The surface this nanobody covers on ThiS, a sulfur carrier protein from Nocardioides, is a largely nonpolar stretch of beta strand bordered by helices and loops.

Target sequence: MQVTLNGTTVPTAATTVAALLVEQYEELAPGCVPTGCAVALNGEVVPRSALAHARLRPSDRVEVVGAVAGG

Starting nanobody: EVQLVESGGGVVQPGRSLRLSCAASGFPISDGSMHWVRQAPGKGLEWIGNIGIDGSPDYNPSLKSLVTISRDDSTNTLYLQMNSLRAEDTAIYYCARLDPRDAPGRVPIFDSWGKGTLVTVSS

In silico complex, binder last:
Amino acid sequence: MQVTLNGTTVPTAATTVAALLVEQYEELAPGCVPTGCAVALNGEVVPRSALAHARLRPSDRVEVVGAVAGG
Amino acid sequence: EVQLVESGGGVVQPGRSLRLSCAASGFPISDGSMHWVRQAPGKGLEWIGNIGIDGSPDYNPSLKSLVTISRDDSTNTLYLQMNSLRAEDTAIYYCARLDPRDAPGRVPIFDSWGKGTLVTVSS
């Protein structure tokens, strides 16, 4: 299926937000940094504890925003 | 039980200042980093900044001149001071906690979130 990750449409076999992030994290640093990252699904924040239960559907929009200080 | 409750939002005129509060319970606010994040209507999330264990704040470079983050350990409260507010600062403002015990993976994702407080900047 296809979902949007940080404004980019990506094909994925993942069925949860947690699986999507595992699939993508090893190749990209999509705004996620050691100091902390926020995740949203279709505009709603998803706590870390909810990621494994946040189901993905075709055309879902996932955002990952890191706590990036200047520099 | 960890809880975060934001307050201080409302309607303000452009050019004014506003201080938001985040009352934390269930943990000492000084045991890790605390963050502010906002979401404008119809937009994605935007990280505002944090305050770390040592009390040193860090900010999103695009917002650094407009915001100040502080905390009061005696009241267990996080603050966001916003100055010279603009219509583009209209958003729901959240506080968030990175739980250091909850990070078994490489990606430290916020687990504790408040419900958010709405700030509307309108003339």
């Amino acid at each position: 299926m296809q979902v949007t990750l940080n404004g980019t449409t990506v094909p994925t076999a993942a069925t949860t937000v947690a699986a999507l992030l595992v699939e993508q994290y090893e190749e990209l640093a999509p705004g996620c940094v050691p100091t902390g990252c926020a995740v949203a699904l279709n505009g709603e924040v998803v706590p870390r504890s909810a990621l494994a239960h946040a189901r993905l559907r075709p055309s879902d929009r996932v955002e990952v925003v890191g706590a990036v200080a200047g520099g | 039980e960890v809880q975060l409750v934001e307050s201080g939002g409302g309607v303000v005129q452009p050019g004014r200042s506003l201080r938001l509060s985040c009352a934390a319970s269930g943990f000492p606010i000084s045991d890790g980093s605390m963050h502010w994040v906002r979401q404008a209507p119809g937009k994605g999330l935007e990280w505002i900044g944090n305050i770390g264990i040592d009390g040193s704040p860090d900010y999103n470079p695009s917002l650094k001149s407009l915001v100040t983050i502080s905390r009061d350990d005696s009241t267990n409260t996080l603050y966001l001071q916003m100055n010279s507010l603009r219509a583009e600062d209209t958003a729901i403002y959240y506080c968030a906690r990175l739980d250091p015990r909850d990070a078994p993976g490489r990606v430290p994702i916020f687990d504790s979130w408040g419900k958010g407080t709405l700030v509307t900047v309108s003339s």

Numbering is sequential along each chain, not by an antibody scheme. At the start, the binder's CDR3 loop lies along the target strand, with Pro108 and Phe110 making backbone hydrogen bonds to target Cys37. Framework residues Leu45, Trp47 and Trp113 cover the neighbouring surface. Each round makes one or more swaps in the current lead, the best binder so far. All structures and binding effects here come from calculation, not experiment.

Round 1 tries p.Ala103Val in CDR3, a predicted loss. Binder Ala103 has no stable contact with the target, and the variant cannot be placed reliably, so the contacts offer no explanation.

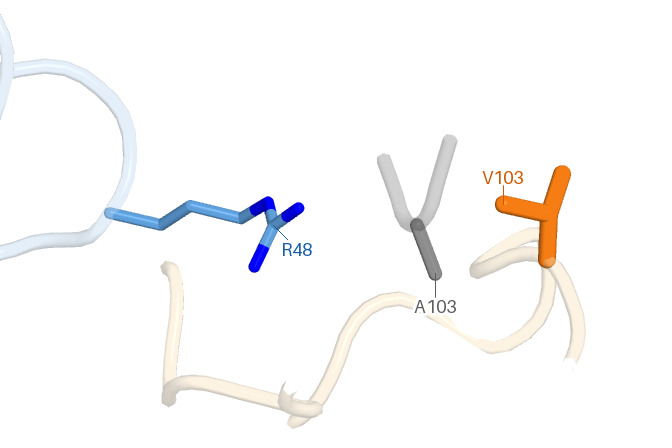
The p.Ala103Val swap overlaid on the lead's pose near target Arg48, with the old side chain gray, the new one orange and target residues blue. The close-ups each come from a single predicted structure, whose polar contacts are dashed; the text follows the consensus of the predictions, so the two can differ.

In round 2, p.Leu98Glu in CDR3 is predicted to diminish binding sharply. The leucine only grazes target Pro34, Thr35 and Gly36. The variant has no dependable pose, but a charge may be costly beside a loop that offers no countercharge.

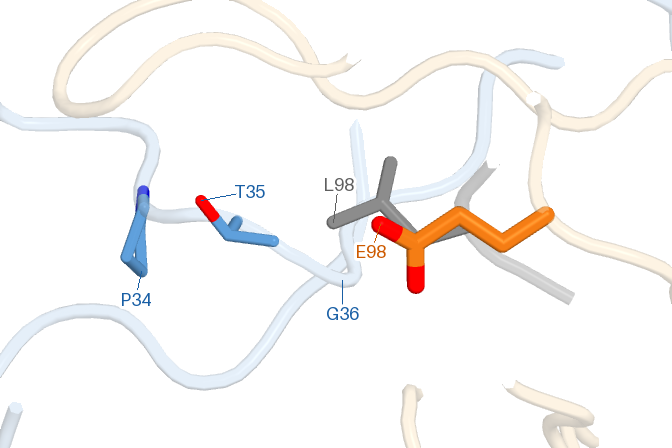
The p.Leu98Glu swap beside target Pro34, Thr35 and Gly36.

Round 3, p.Ser33Asn + p.Asp111Tyr, underperforms badly in silico. In the lead, CDR1's Ser33 has no steady partner, while CDR3's Asp111 rests against target Arg48. Removing an acid beside arginine could hurt, but the variant's placement is uncertain and the swaps are not separated here.

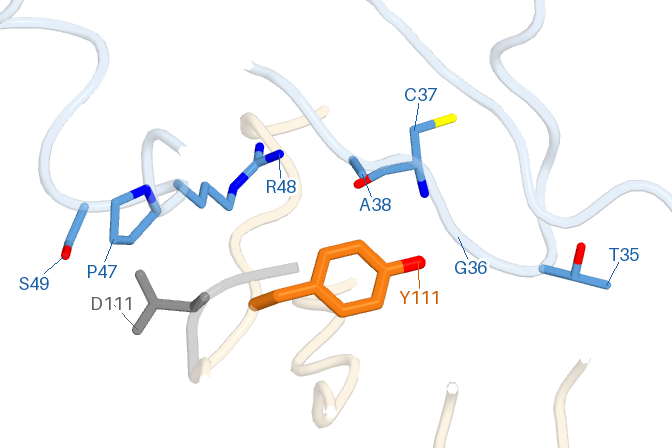
The p.Asp111Tyr swap overlaid on the lead's pose near target Pro47, Arg48 and Ser49.

Round 4 pairs p.Asp58Phe + p.Leu98Gln, for a large predicted loss. CDR2's Asp58 originally touches target Ala69, and the variant gives no trustworthy complex. A polar residue at binder position 98 echoes round 2, though either swap could be responsible.

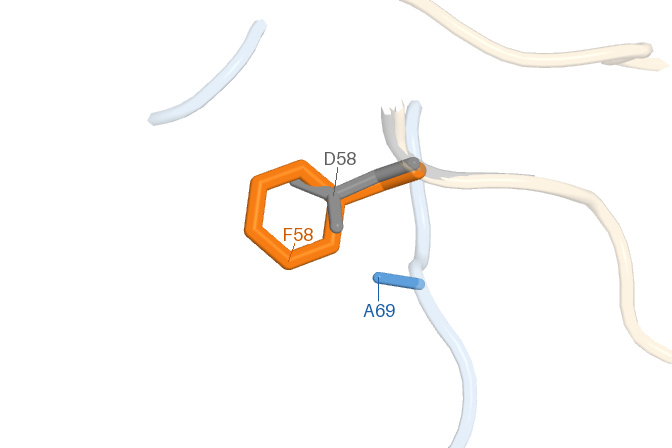
The p.Asp58Phe swap overlaid on the lead's pose beside target Ala69.

In round 5, p.Arg106Trp + p.Phe110Gln, both in CDR3, is predicted to be very damaging. The lead's Arg106 leans on target Tyr25, and its Phe110 covers target Gly36, Cys37 and Ala38. No reliable pose emerges; plausibly, a polar amide is a poor cover for that nonpolar patch.

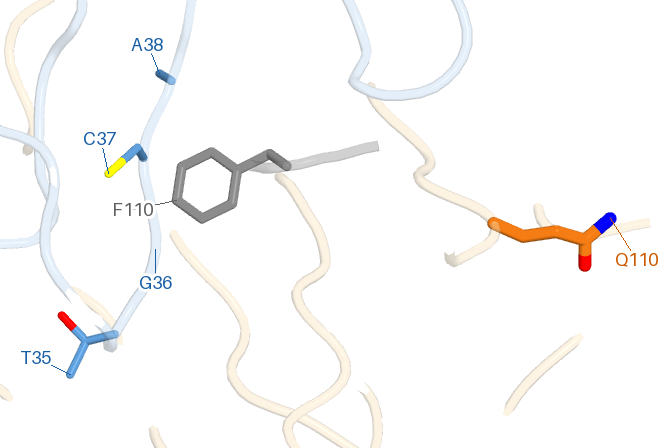
The p.Phe110Gln swap overlaid on the lead's pose near target Gly36, Cys37 and Ala38.

Round 6, p.Arg106Trp + p.Phe110Leu, brings a predicted gain and becomes the current lead. Binder Trp106 reaches target Leu21, Arg48 and Leu51 in the helices. Binder Leu110 keeps the backbone bonds to target Cys37 and Arg48, although contacts with target Val68 and Ala69 lapse elsewhere. Comparison with round 5 favors leucine over glutamine, but does not show which swap improves on the start.

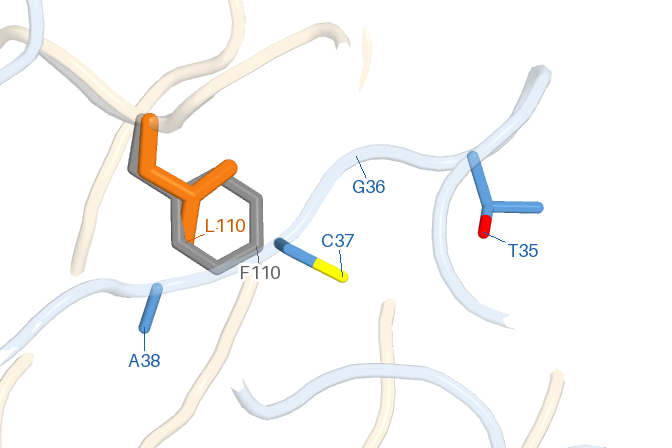
The p.Phe110Leu swap against target Gly36, Cys37 and Ala38.

With p.Leu98Ile, round 7 underperforms severely in silico. The leucine's light touch on target Pro34 to Gly36 hardly explains this, and the variant has no settled pose. Since isoleucine is just as nonpolar, its branching near the backbone may be the problem.

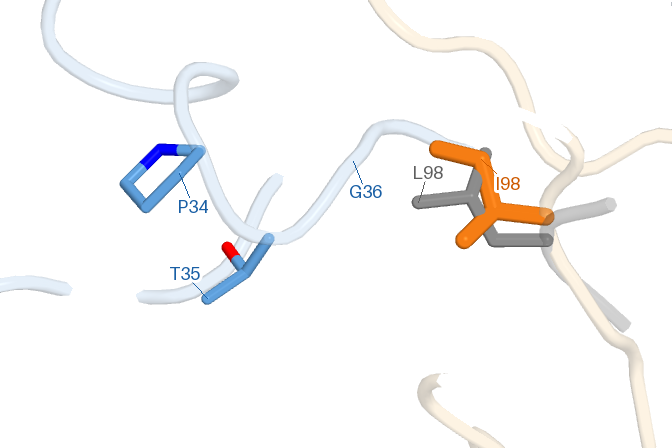
The p.Leu98Ile swap beside target Pro34, Thr35 and Gly36.

Round 8 combines p.Trp106Gln + p.Leu110Val, a steep predicted loss. The swaps replace the ring lying on target Leu21 and Leu51 and shorten the side chain over target Cys37 and Ala38. Both could weaken nonpolar packing, though there is no credible pose to check.

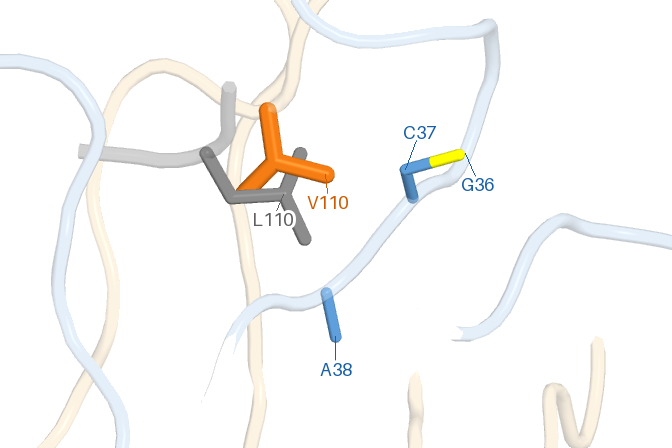
The p.Leu110Val swap near target Gly36, Cys37 and Ala38.

In round 9, p.Ser33Tyr is predicted to boost binding and is carried forward. Where serine only brushes target Thr35, tyrosine settles against it. Binder His35 and Leu98 now also meet that threonine, and Leu110 reaches target Gly36, while Trp106 loses target Arg48. The larger side chain seems to tighten the fit around this target loop.

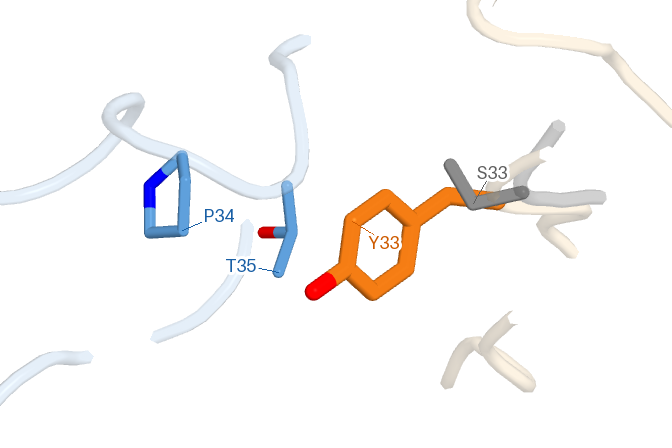
The p.Ser33Tyr swap beside target Pro34 and Thr35.

Round 10 tests p.Pro108Leu in CDR3, which underperforms in silico. The backbone bond to target Cys37 survives, but packing shifts from target Cys32, Val33 and Gly36 to Pro34, and binder Leu45 leaves target Ala38. Proline's rigid ring may help hold CDR3 in shape.

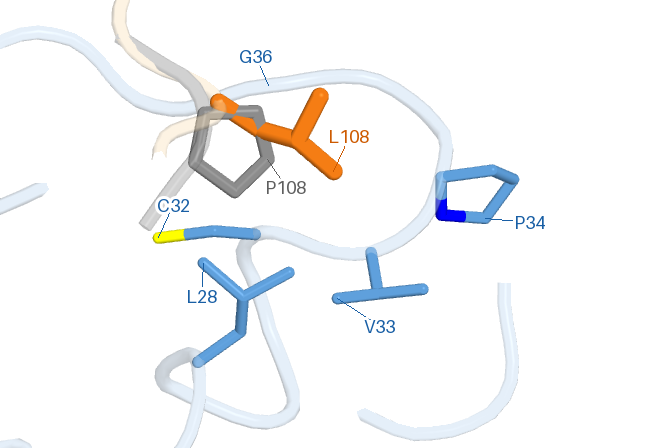
The p.Pro108Leu swap among target Cys32, Val33, Pro34 and Gly36.

Round 11 takes p.Asp111Tyr alone, and the predicted loss is large. In the current lead, the aspartate hydrogen bonds to the backbone of target Arg48 and Ser49, and to the serine's side chain. The variant cannot be positioned with confidence; a bulky ring probably cannot reproduce those short polar links.

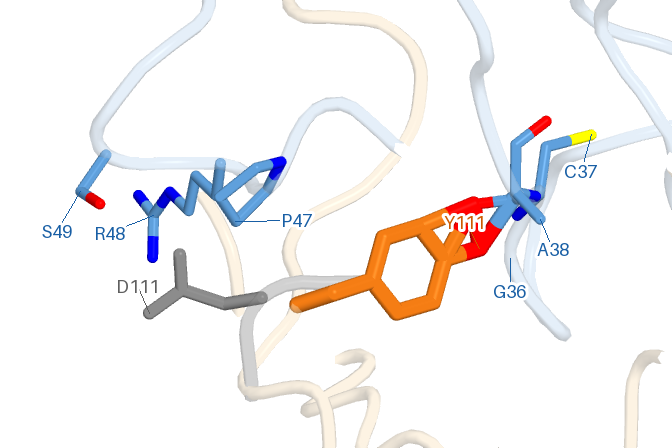
The p.Asp111Tyr swap near target Pro47, Arg48 and Ser49.

In round 12, p.Leu98Thr is predicted to diminish binding. Threonine adds a hydrogen bond to the backbone of target Thr35, and binder Asp99 gains a salt bridge with target Arg48. However, position 98 loses target Gly36 and binder Leu45 loses target Ala38. The new polar contacts apparently do not repay the lost packing.

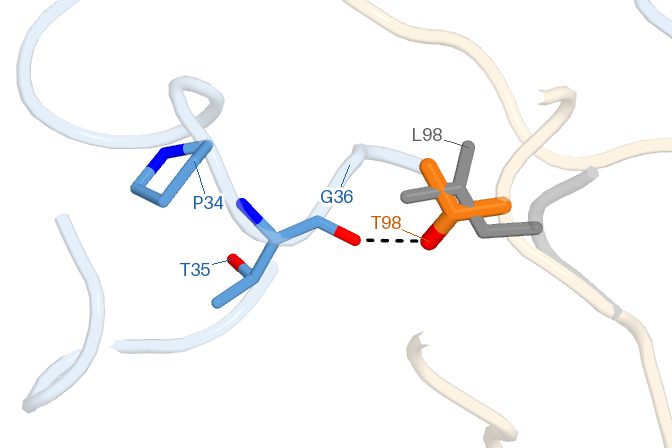
The p.Leu98Thr swap beside target Pro34, Thr35 and Gly36.

Round 13, p.Leu98Val, gives a predicted loss. Leucine sits against target Thr35 and Gly36, whereas the shorter valine only skims them. Nonpolar character alone seems insufficient without leucine's reach and shape.

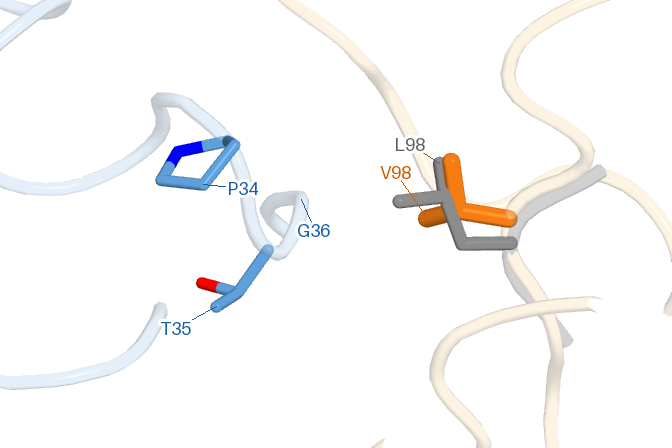
The p.Leu98Val swap beside target Pro34, Thr35 and Gly36.

Round 14 introduces p.Trp106Phe, which outperforms the current lead in silico and replaces it. By this stage the tryptophan merely grazes target Tyr25. Phenylalanine nestles among target Ala18, Leu21, Val22, Arg48 and Leu51, and binder Val107 picks up target Ala29. The smaller ring appears to fit this mostly nonpolar pocket between helices more readily.

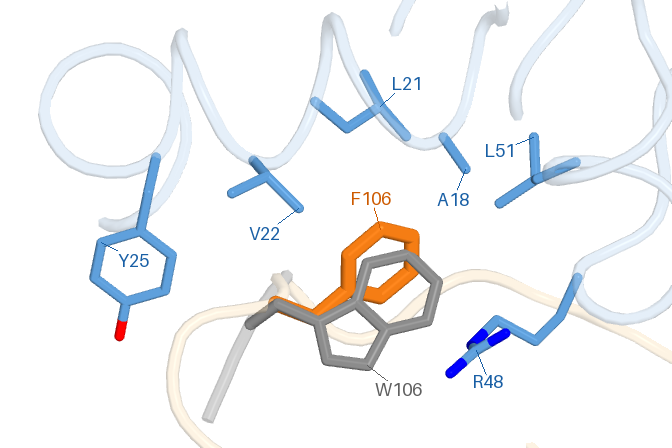
The p.Trp106Phe swap among target Ala18, Leu21, Val22, Tyr25, Arg48 and Leu51.

In round 15, p.Tyr33Glu + p.Leu110Phe is predicted to be highly damaging. Binder Phe110 keeps leucine's contacts, but Glu33 scarcely reaches target Thr35. Binder His35 loses its packing and hydrogen bond there, and Trp47 loses target Val65. This casts suspicion on the glutamate without isolating it.

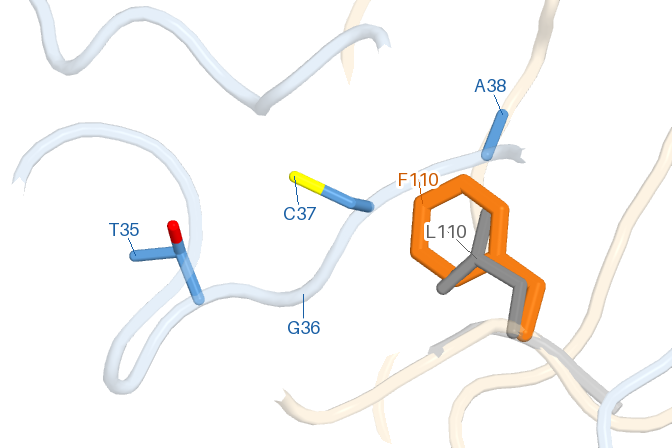
The p.Leu110Phe swap against target Gly36, Cys37 and Ala38.

Round 16, p.Leu98His + p.Gly105Trp in CDR3, underperforms in silico. Histidine retains target Thr35 and Gly36 and bonds to the backbone of target Pro34. Glycine lightly touches target Val22 and Tyr25, while tryptophan finds no lasting partner. Binder Phe106 and Val107 both shed helix contacts, suggesting that one or both swaps disturb the loop.

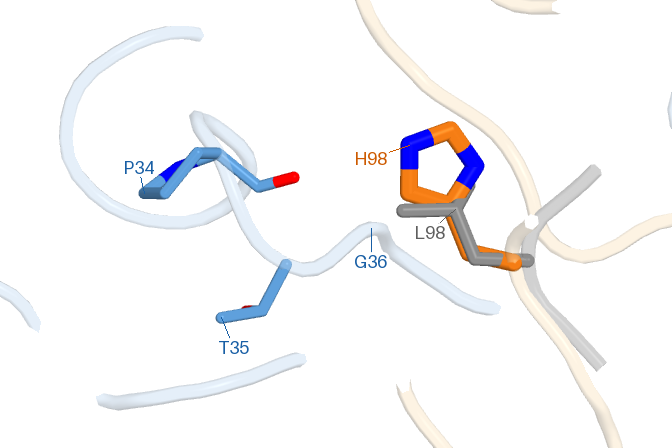
The p.Leu98His swap beside target Pro34, Thr35 and Gly36.

For p.Tyr33Asn in round 17, the result is a predicted loss. Asparagine still contacts target Thr35, so the contacts alone do not explain it. Tyrosine's broad ring may simply cover that residue better.

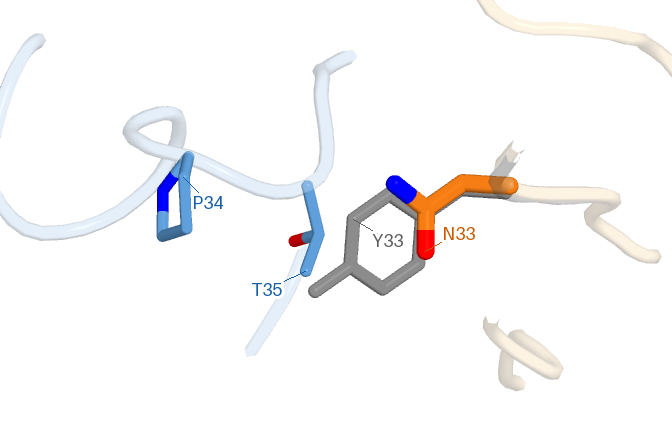
The p.Tyr33Asn swap beside target Pro34 and Thr35.

Round 18 makes p.Asn50Thr + p.Asp58Phe in CDR2 and is predicted to diminish binding. Both original residues are marginal to the interface. Binder Thr50 gains firmer contact with target Thr35, but Phe58 only brushes target Thr35 and Gly70, and Trp47 loses target Val65. That loss or a poorly buried ring could be the cost.

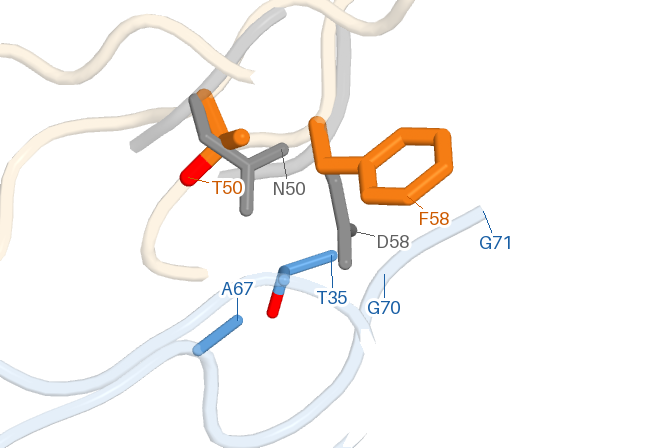
The p.Asn50Thr + p.Asp58Phe swaps near target Thr35, Ala67, Gly70 and Gly71.

The best design overall is the round 14 variant, p.Ser33Tyr + p.Arg106Phe + p.Phe110Leu relative to the start, which it far outperforms in silico. Its interface is modelled with confidence.

Final sequence: EVQLVESGGGVVQPGRSLRLSCAASGFPISDGYMHWVRQAPGKGLEWIGNIGIDGSPDYNPSLKSLVTISRDDSTNTLYLQMNSLRAEDTAIYYCARLDPRDAPGFVPILDSWGKGTLVTVSS

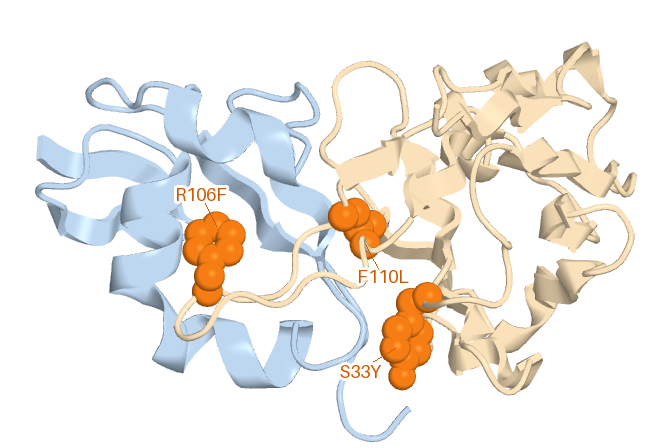
The whole final complex, with the target pale blue, the binder pale orange and the side chains that differ from the start as orange spheres.

For this target, the predictions favor a binder whose CDR3 carries the interface. They prefer phenylalanine at 106 in the helical pocket, with Val107 and Ile109 supplying nonpolar packing nearby. Binder Pro108 and Leu110 pair with the backbone of target Cys37, and Asp111 provides short hydrogen bonds to target Arg48 and Ser49. Around target Thr35, the favored binder residues are an aromatic Tyr33, His35 and specifically Leu98. Framework Leu45, Trp47 and Trp113 add nonpolar cover and Gln39 bonds to target Gly43, though none of these four is varied.

The predictions argue against replacing binder Leu98, even with a similar residue, and against valine at 103, leucine at 108 or tyrosine at 111. They also disfavor asparagine at 33 and glutamine at 110. More tentatively, because those swaps come only in pairs, they discourage a charge at 33 and large rings at 58 or 105, where the target offers little to pack against.